A nanobody against human TREM2

The surface that this nanobody covered on TREM2 (triggering receptor expressed on myeloid cells 2) was a stretch of beta strands and adjoining loops, with nonpolar and polar side chains lying among several arginines. All structures and outcomes here were predicted computationally, and none was tested by experiment.

Target sequence: TGHNTTVFQGVAGQSLQVSCPYDSMKHWGRRKAWCRQLGEKGPCQRVVSTHNLWLLSFLRRWNGSTAITDDTLGGTLTITLRNLQPHDAGLYQCQSLHGSEADTLRKVLVEVLADPLGTKHHHHHH

Starting nanobody: QVQLVESGGGLVQAGGSLRLSCAASGFTFSDGNFWWYRQAPGKEREWVAAIEKGTGKTWYADSVKGRFTISRDNAKNTVYLQMNSLKPEDTAVYYCNVDHDDPWDDEGQYWGQGTQVTVSA

Predicted structure:
């Protein structure tokens, strides 16, 4: 595609918010989704999507620790990754759904930084 | 209520084969995109293979390409993972996952409980 990848960095154990702006008039009435890109040229697996009734898109929808909400008048899709873990790192897309197809709104690289206090062995106590 | 039940795991020697099954219920099977993941002890869950609804197009992680084959049988509501030329590094719990687009189902994505595959040297 022609989309540049935007990098969002979070710290393990904390929350990360990802925003995906879009043209509200172009995407009027369309549901949105957050998906994980698998493999270099593989599919993008849907993680979570906005409410099935478009007028309720502002309501948060959850899958596990990941939430999505859509400000349809302002044209901003917001994803929240709570309690970020190393396995959350990877490539994702914000998508606008229409029929059986999806338009990419933004390609996102999620990077997870180690908690500086959380991963070291204490060598002094065997 | 969507349910996925994996089976077919077990102990096998390196070079051997296993076929995993994922029996699905609680939704229209043909509407599901199905995924296999695996998780070895102490490691993060990793994607293995996928099969699309409709066309049945398949996708594989590089680590299993040429050795594993994903397939679906719509008449039996079952997805399979044929694993050939198994290696000790394939040892993991294998999980089936489905995503489907149901306007009345807020979750849209479901996991099975997993089946253990152990490959001995």
């Amino acid at each position: 595609t022609g989309h540049n990848t935007t990098v969002f960095q979070g710290v393990a154990g904390q929350s990360l918010q990802v925003s995906c702006p879009y043209d509200s008039m172009k995407h009027w009435g369309r549901r949105k989704a957050w998906c994980r890109q698998l493999g270099e040229k593989g599919p993008c697996q849907r993680v979570v999507s906005t409410h099935n009734l478009w007028l309720l898109s502002f309501l948060r929808r959850w899958n596990g620790s990941t939430a999505i909400t859509d400000d349809t008048l302002g044209g901003t899709l917001t994803i929240t990754l709570r309690n970020l873990q190393p396995h959350d790192a990877g490539l994702y897309q914000c998508q606008s759904l229409h029929g059986s197809e999806a338009d990419t709104l933004r390609k996102v690289l999620v990077e997870v930084l180690a908690d500086p206090l959380g991963t070291k062995h204490h060598h002094h106590h065997h | 209520q969507v349910q996925l039940v994996e089976s077919g795991g077990g102990l096998v020697q390196a070079g051997g084969s296993l076929r995993l099954s994922c029996a699905a219920s609680g939704f229209t099977f043909s509407d599901g995109n199905f995924w296999w993941y695996r998780q070895a002890p102490g490691k993060e869950r990793e994607w293995v293979a996928a099969i699309e609804k409709g066309t049945g197009k398949t996708w594989y992680a590089d680590s299993v390409k040429g050795r594993f084959t994903i397939s679906r049988d719509n008449a039996k509501n079952t997805v399979y993972l044929q694993m050939n030329s198994l290696k000790p590094e394939d040892t993991a719990v294998y999980y089936c996952n489905v995503d489907h687009d149901d306007p009345w189902d807020d979750e849209g994505q479901y996991w099975g409980q997993g089946t253990q595959v152990t490959v001995s040297a």

Numbering runs sequentially along each chain and follows no antibody scheme. Every mutation was in the binder, and each mutant was compared with the template, the best design up to that point.

1. In the binder's CDR3 loop, Asp99 was changed to His and Asp101 to Tyr. Asp99 had grazed the target's Gln45 and Arg46, while Asp101 formed a salt bridge with its Arg31. Predicted affinity fell. The mutant could not be placed reliably on the target, perhaps because it had given up acidic groups facing a basic surface.

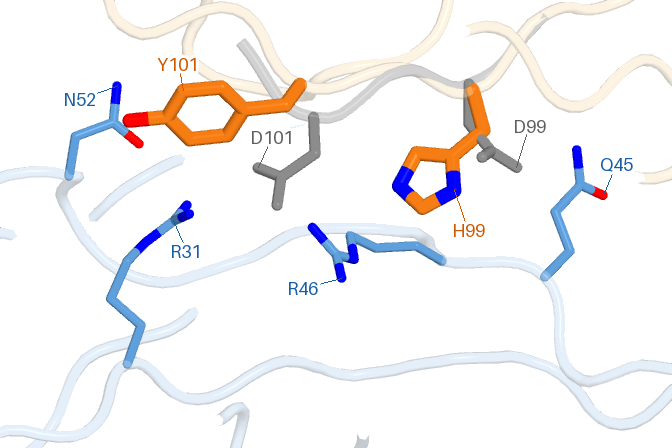
Asp101 to Tyr and Asp99 to His, laid onto the template's pose near target Arg31, Gln45 and Arg46, with old side chains gray, new ones orange and target residues blue. Each close-up shows one of several predicted models, with close polar atoms joined by dashes; the discussion ignores those that don't recur across predictions.

2. Pro103 was changed to Glu and Gln109 to Phe, both in CDR3. The proline's backbone had hydrogen-bonded to target Asn52, and the glutamine to the backbone of target Arg46. Predicted binding was reduced, and no dependable pose emerged. Phenylalanine cannot supply glutamine's hydrogen bond, and removing proline may have loosened the loop.

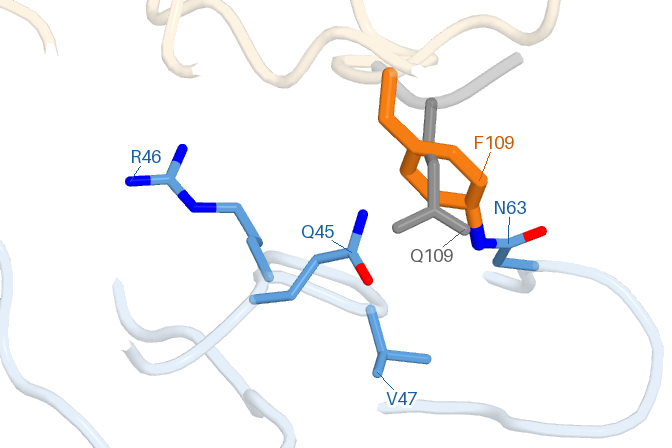
Gln109 to Phe, beside target Gln45, Arg46, Val47 and Asn63.

3. Asp99, at the fringe of target Gln45 and Arg46, became Met, and CDR3 Asp105, in slight contact with target Asn52, became Glu. The mutant underperformed in silico. Its position on the target was uncertain, and such faint original contacts offered no explanation.

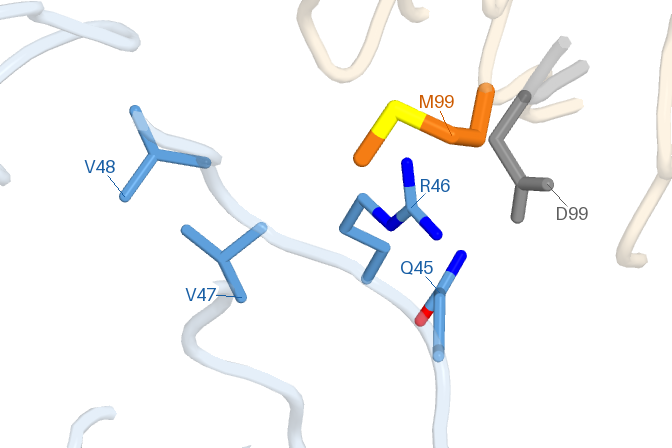
Asp99 to Met, near target Gln45, Arg46, Val47 and Val48.

4. Pro103 to Ser was paired with Asp106 to Tyr. These CDR3 residues had made backbone hydrogen bonds to target Asn52 and Arg61, respectively. Predicted binding was essentially unchanged, and the template was kept. Ser103 only brushed the target's Asn52 and Arg61, and Tyr106 its Arg61 and Trp62, while binder Trp59 left target Lys41. The original bonds seemed dispensable at this stage.

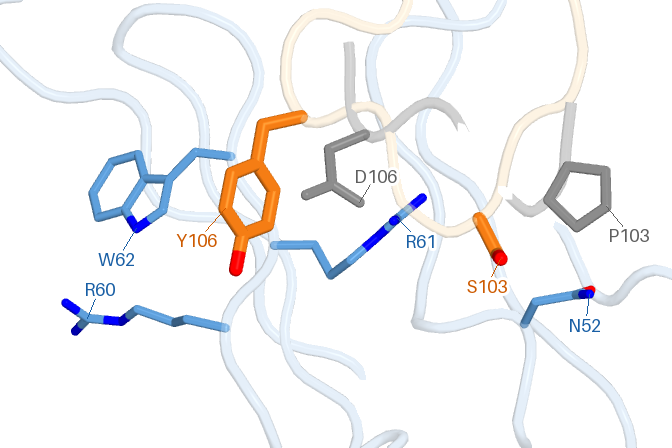
Asp106 to Tyr and Pro103 to Ser near target Asn52, Arg61 and Trp62, with the template laid onto the mutant's pose.

5. Trp35 in CDR1 was changed to Tyr, and Asp99 to Ile. The tryptophan had rested against target Leu38, Pro43 and Gln45, whereas the aspartate hardly reached Gln45 and Arg46. Predicted affinity rose sharply, and the mutant became the template. Tyr35 retained Leu38 and Gln45, and Ile99 settled against Gln45. Binder Trp47 gained target Gly39 and Gly42, and binder Ala50 met Pro43, although binder Tyr37, Glu44 and Trp59 lost some contact. A smaller ring may have allowed closer seating, but neither mutation was tested alone.

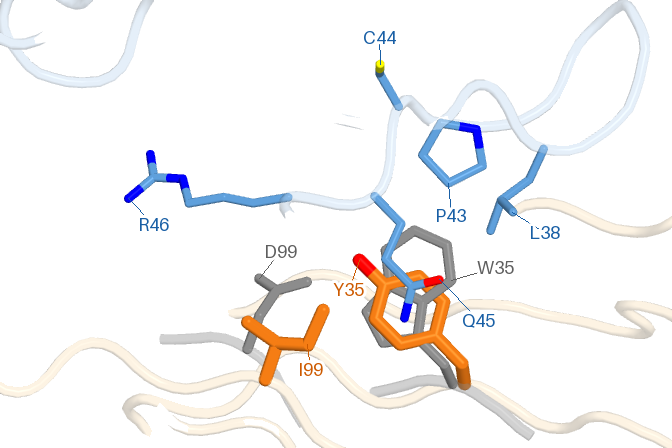
Trp35 to Tyr and Asp99 to Ile, with target Leu38, Pro43, Gln45 and Arg46.

6. Tyr35, lying against target Leu38 and Gln45, was returned to Trp, and CDR3 Glu107 was changed to Gln. The glutamate had formed salt bridges with the target's Arg46 and Arg61, touched Val48 and hydrogen-bonded to Ser49. The pair was predicted to be very harmful, and left no credible pose. The bulkier ring, the lost charge or both could have been responsible.

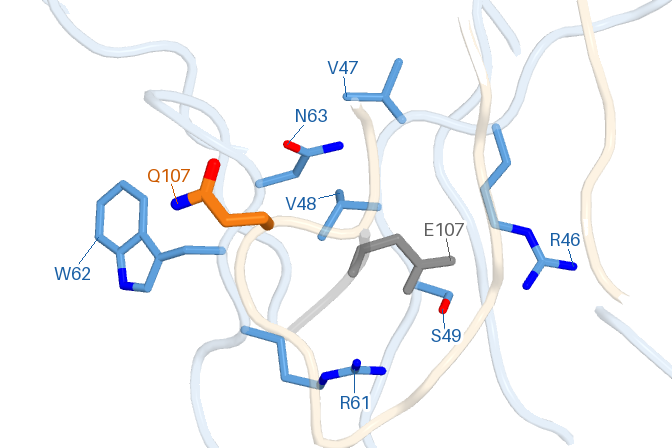
Glu107 to Gln, laid onto the template's pose near target Arg46, Val48, Ser49 and Arg61.

7. In CDR3, His100 became Tyr and Gln109 became Asp. The histidine had no lasting target contact, and the glutamine now hydrogen-bonded to target Asn63. Predicted affinity was higher, so both mutations entered the template. Tyr100 also stayed clear of the target, and Asp109 only skimmed Asn63. These contacts did not explain the gain, though added negative charge may have suited the basic surface.

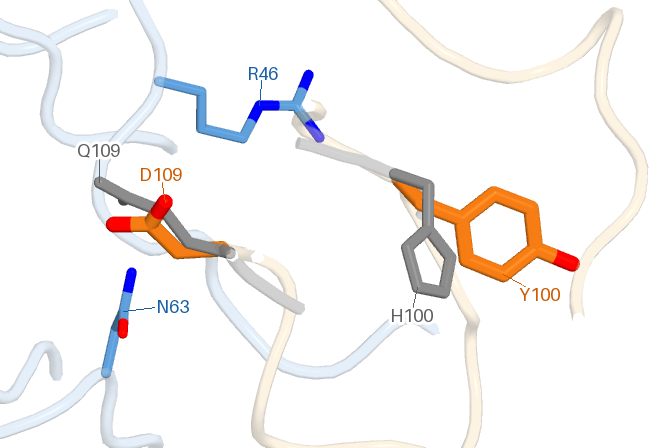
Gln109 to Asp and His100 to Tyr, with target Arg46 and Asn63.

8. Tyr35, the neighbor of target Leu38 and Gln45, was changed to Ser, and CDR3 Trp104, which had no consistent partner, to Arg. Predicted affinity fell steeply. Ser35 hydrogen-bonded to Gln45, and Arg104 found no steady contact. The binder shifted, its CDR3 gaining contacts with target Asn63 and Arg36 while its Tyr37 lost Gln45 and its Trp47 lost Gly42 and Pro43. Serine was probably too small to support the seating, though the arginine may have contributed.

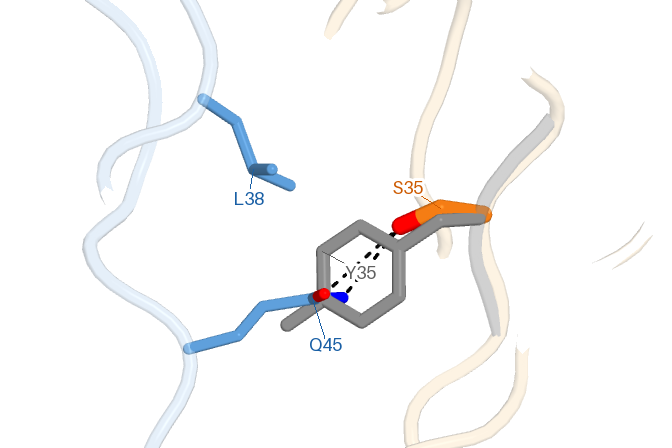
Tyr35 to Ser near target Leu38 and Gln45, with the template laid onto the mutant's pose.

9. Tyr35 to Phe was combined with Asp106 to Asn. The tyrosine had lain against the target's Leu38 and Gln45, and the aspartate lightly touched its Arg61 and Trp62. This mutant underperformed the template in silico. Both replacements kept the same contacts, leaving the cause unclear; the missing hydroxyl or the missing charge may have mattered.

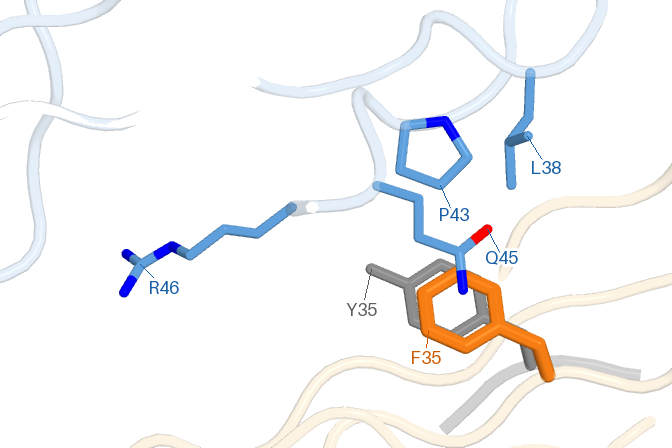
Tyr35 to Phe, among target Leu38, Pro43, Gln45 and Arg46.

10. Ala50 in CDR2, which sat against target Pro43, became Ser, and Asp105, whose backbone bonded to target Arg61, became Glu. Predicted binding was greatly reduced. Glu105 preserved the backbone bond, but Ser50 scarcely met Pro43. A hydroxyl may have been poorly suited to the nonpolar proline ring, although Glu105 had also appeared in the weaker-ranked mutant 3.

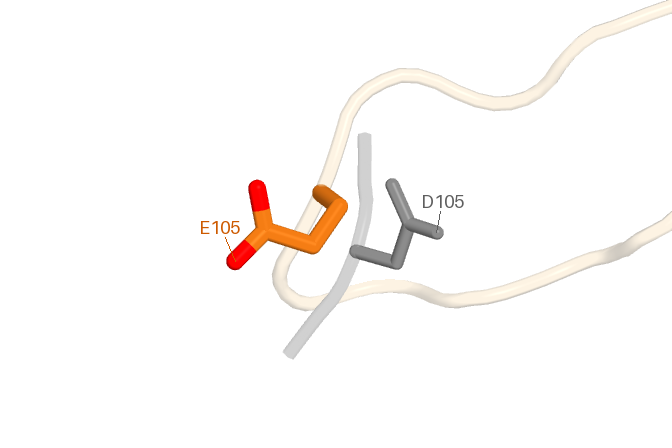
Asp105 to Glu, with no target residue near enough to be drawn.

11. Asn97 in CDR3 was changed to Arg, and Glu107 to Met. The asparagine had hydrogen-bonded to target Gln45, while the glutamate, in this template, only grazed target Trp62. The mutant far outperformed the template in silico and replaced it. Arg97 kept the Gln45 bond. Met107 lay against target Val48 and Asn63 and paired backbone to backbone with Trp62. Binder Asp101 exchanged target Arg46 for Arg61 as a salt-bridge partner, the backbone of binder Asp102 bonded to Arg61, and binder Asp106 bonded to the Trp62 backbone. Methionine's flexible, nonpolar chain plausibly helped fasten the loop along the strand, but its share could not be separated from the arginine's.

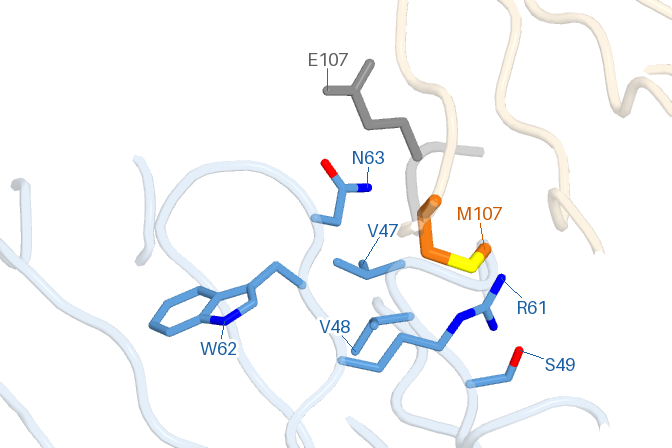
Glu107 to Met, beside target Val48, Arg61, Trp62 and Asn63.

12. Tyr35 was changed to Trp and Met107 to Gln. The tyrosine had contacted target Leu38 and Gln45, and the methionine target Val48, Trp62 and Asn63. Predicted affinity was much lower, and the mutant had no well-defined pose. The same two replacements had come together in mutant 6, so crowding at 35 still could not be distinguished from a poor fit at 107.

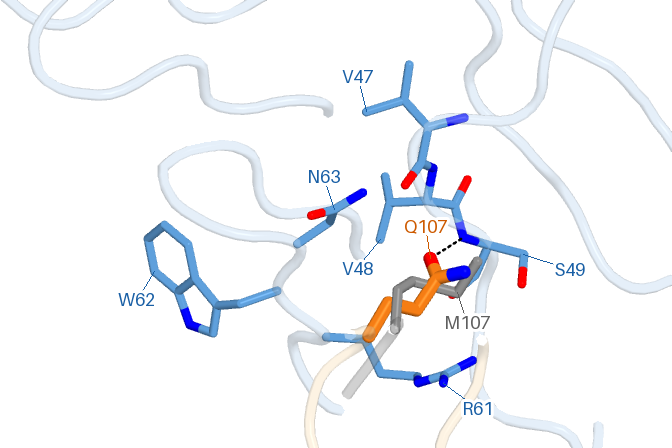
Met107 to Gln, near target Val48, Arg61, Trp62 and Asn63.

13. Arg97, hydrogen-bonded to target Gln45, became Lys, and Pro103, at the edge of target Asn52, became Asp. The combination was predicted to be strongly harmful. Lys97 still bonded to Gln45, and Asp103 gained a bond and closer contact with Asn52. Binder Met107 reached target Arg46, while binder Asp109 lost its packing against target Asn63. These modest changes did not account for so large a loss.

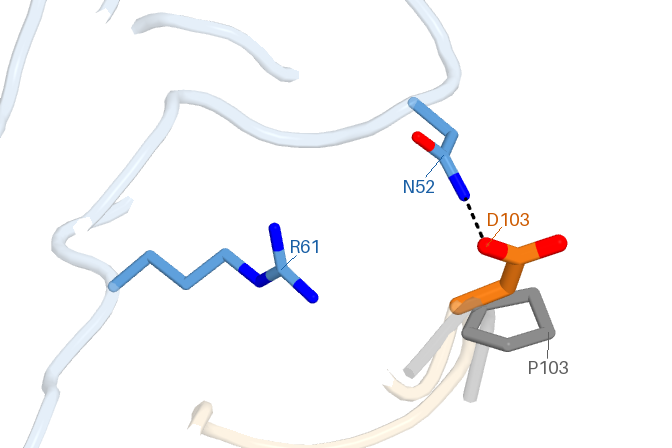
Pro103 to Asp, with target Asn52 and Arg61.

14. In CDR3, Asp101 was changed to Val and Asp102 to Gly. Asp101 had formed salt bridges with the target's Arg31 and Arg61 and a hydrogen bond with its Ser49; the Asp102 backbone had bonded to Arg61. Predicted affinity dropped markedly. Val101 merely brushed target Arg46, Gly102 had no stable partner, and binder Asp106 and Met107 lost their bonds to target Trp62. Removing the charges and adding a flexible glycine probably unfastened the loop.

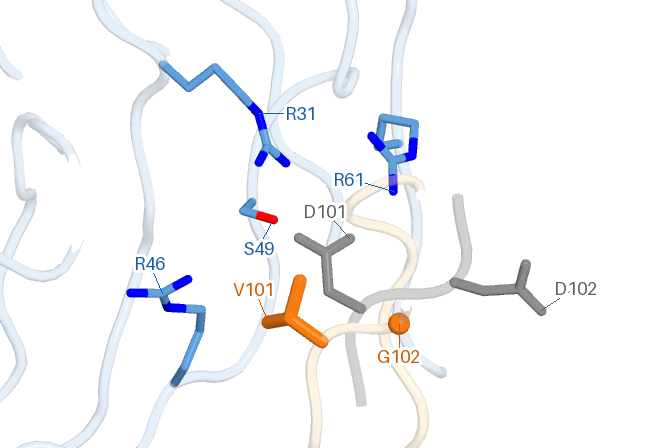
Asp101 to Val and Asp102 to Gly, near target Arg31, Arg46, Ser49 and Arg61.

15. Pro103 became Gln and Met107 reverted to Glu. The proline had lightly touched target Asn52, and the methionine had engaged target Val48, Trp62 and Asn63. Predicted binding was reduced. Gln103 only skirted target His51 and Asn52, yet Glu107 kept methionine's contacts and added bonds to target Ser49 and a salt bridge with target Arg61. The cost of stripping water from a carboxylate, or of losing proline, may have outweighed these additions.

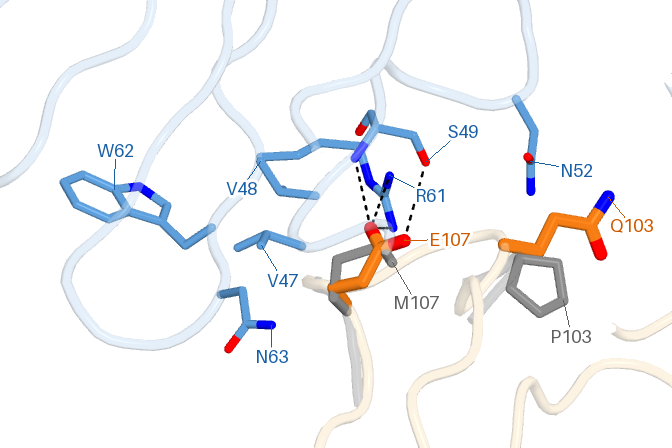
Met107 to Glu and Pro103 to Gln, with target Val48, Ser49, Asn52 and Arg61.

16. Asp102, bonded through its backbone to target Arg61, was changed to Trp, and Pro103, just touching target Asn52, to Tyr. The pair was predicted to be harmless but no real help, and was not adopted. The Trp102 backbone held Arg61 and also bonded to Asn52, which additionally engaged binder Tyr103 and Asp101. Binder Trp104 reached target Leu53. Large rings were apparently tolerated here, perhaps because the backbone bond survived.

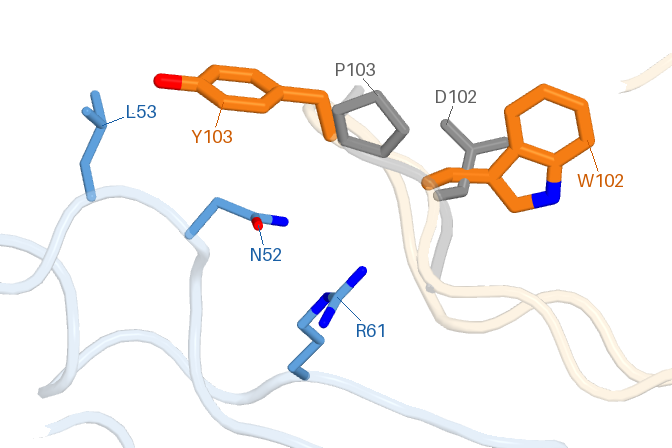
Asp102 to Trp and Pro103 to Tyr, beside target Asn52, Leu53 and Arg61.

17. Asp102 to His was paired with Asp109 to Phe. The first aspartate had made the backbone bond to target Arg61, and the second now touched and hydrogen-bonded to target Asn63. Predicted affinity was far lower. His102 only grazed target Asn52, Phe109 lay against target Val47 and Asn63, and binder Met107 met target Arg46. The added nonpolar contact apparently did not repay the lost bonds and charges.

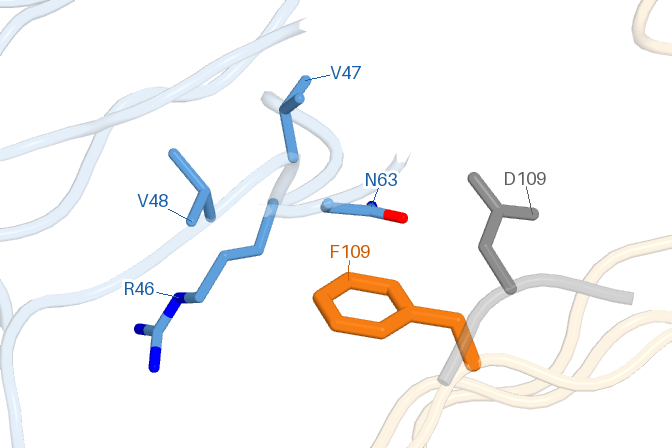
Asp109 to Phe, near target Arg46, Val47, Val48 and Asn63.

18. Asp102 and Asp106 were both changed to Leu. The former had bonded to target Arg61 through its backbone, while the latter rested against target Trp62 and bonded to its backbone. Predicted binding was severely reduced. Both leucines made only glancing contact with Arg61, and binder Met107 lost its pairing with Trp62, although binder Trp104 reached target Leu53. Leucine cannot accept a side-chain hydrogen bond, which probably mattered once Asp106 had become part of this network.

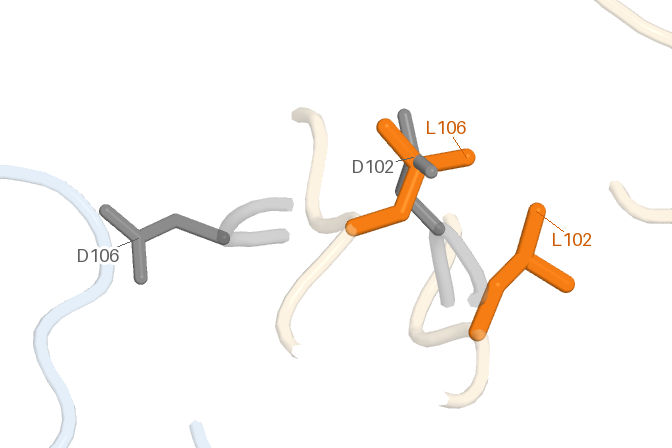
Asp106 to Leu and Asp102 to Leu, with the template laid onto the mutant's pose and no target residue close enough to show.

The best design was mutant 11, which carried Tyr35, Arg97, Ile99, Tyr100, Met107 and Asp109. Its predicted affinity was far higher than that of the starting nanobody, and its interface was modelled with confidence.

Final sequence: QVQLVESGGGLVQAGGSLRLSCAASGFTFSDGNFYWYRQAPGKEREWVAAIEKGTGKTWYADSVKGRFTISRDNAKNTVYLQMNSLKPEDTAVYYCRVIYDDPWDDMGDYWGQGTQVTVSA

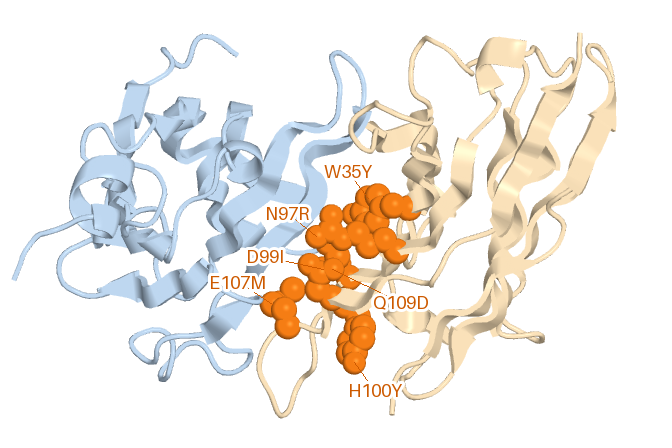
The whole final complex, with the target pale blue, the binder pale orange and side chains that differ from the start as orange spheres.

The predictions favored a binder that engaged two patches, although paired mutations left individual contributions uncertain. On the first, target Leu38, Gly42 and Pro43 were best covered by aromatic or small nonpolar side chains: binder Tyr35, Trp47, Ala50 and Trp59. Target Gln45 took hydrogen bonds from binder Tyr37 and Arg97, with Tyr35 and Ile99 alongside.

On the second patch, the predictions favored an acidic CDR3 with one nonpolar anchor. Binder Asp101 engaged target Arg31, Arg61 and Ser49; the backbones at binder 102 and 105 held Arg61; binder Asp106 bonded to target Trp62, and binder Asp109 to target Asn63. Binder Met107 covered target Val48 and paired with the Trp62 backbone.

The predictions argued against replacing binder Tyr35 with Trp, Phe or Ser, placing a polar group at binder 50, or trading the binder's aspartates at 101, 106 and 109 for nonpolar residues in the final loop. Binder positions 102 and 103 accepted large rings when the backbone bond to Arg61 survived. Extra contacts alone were no guide to higher predicted affinity.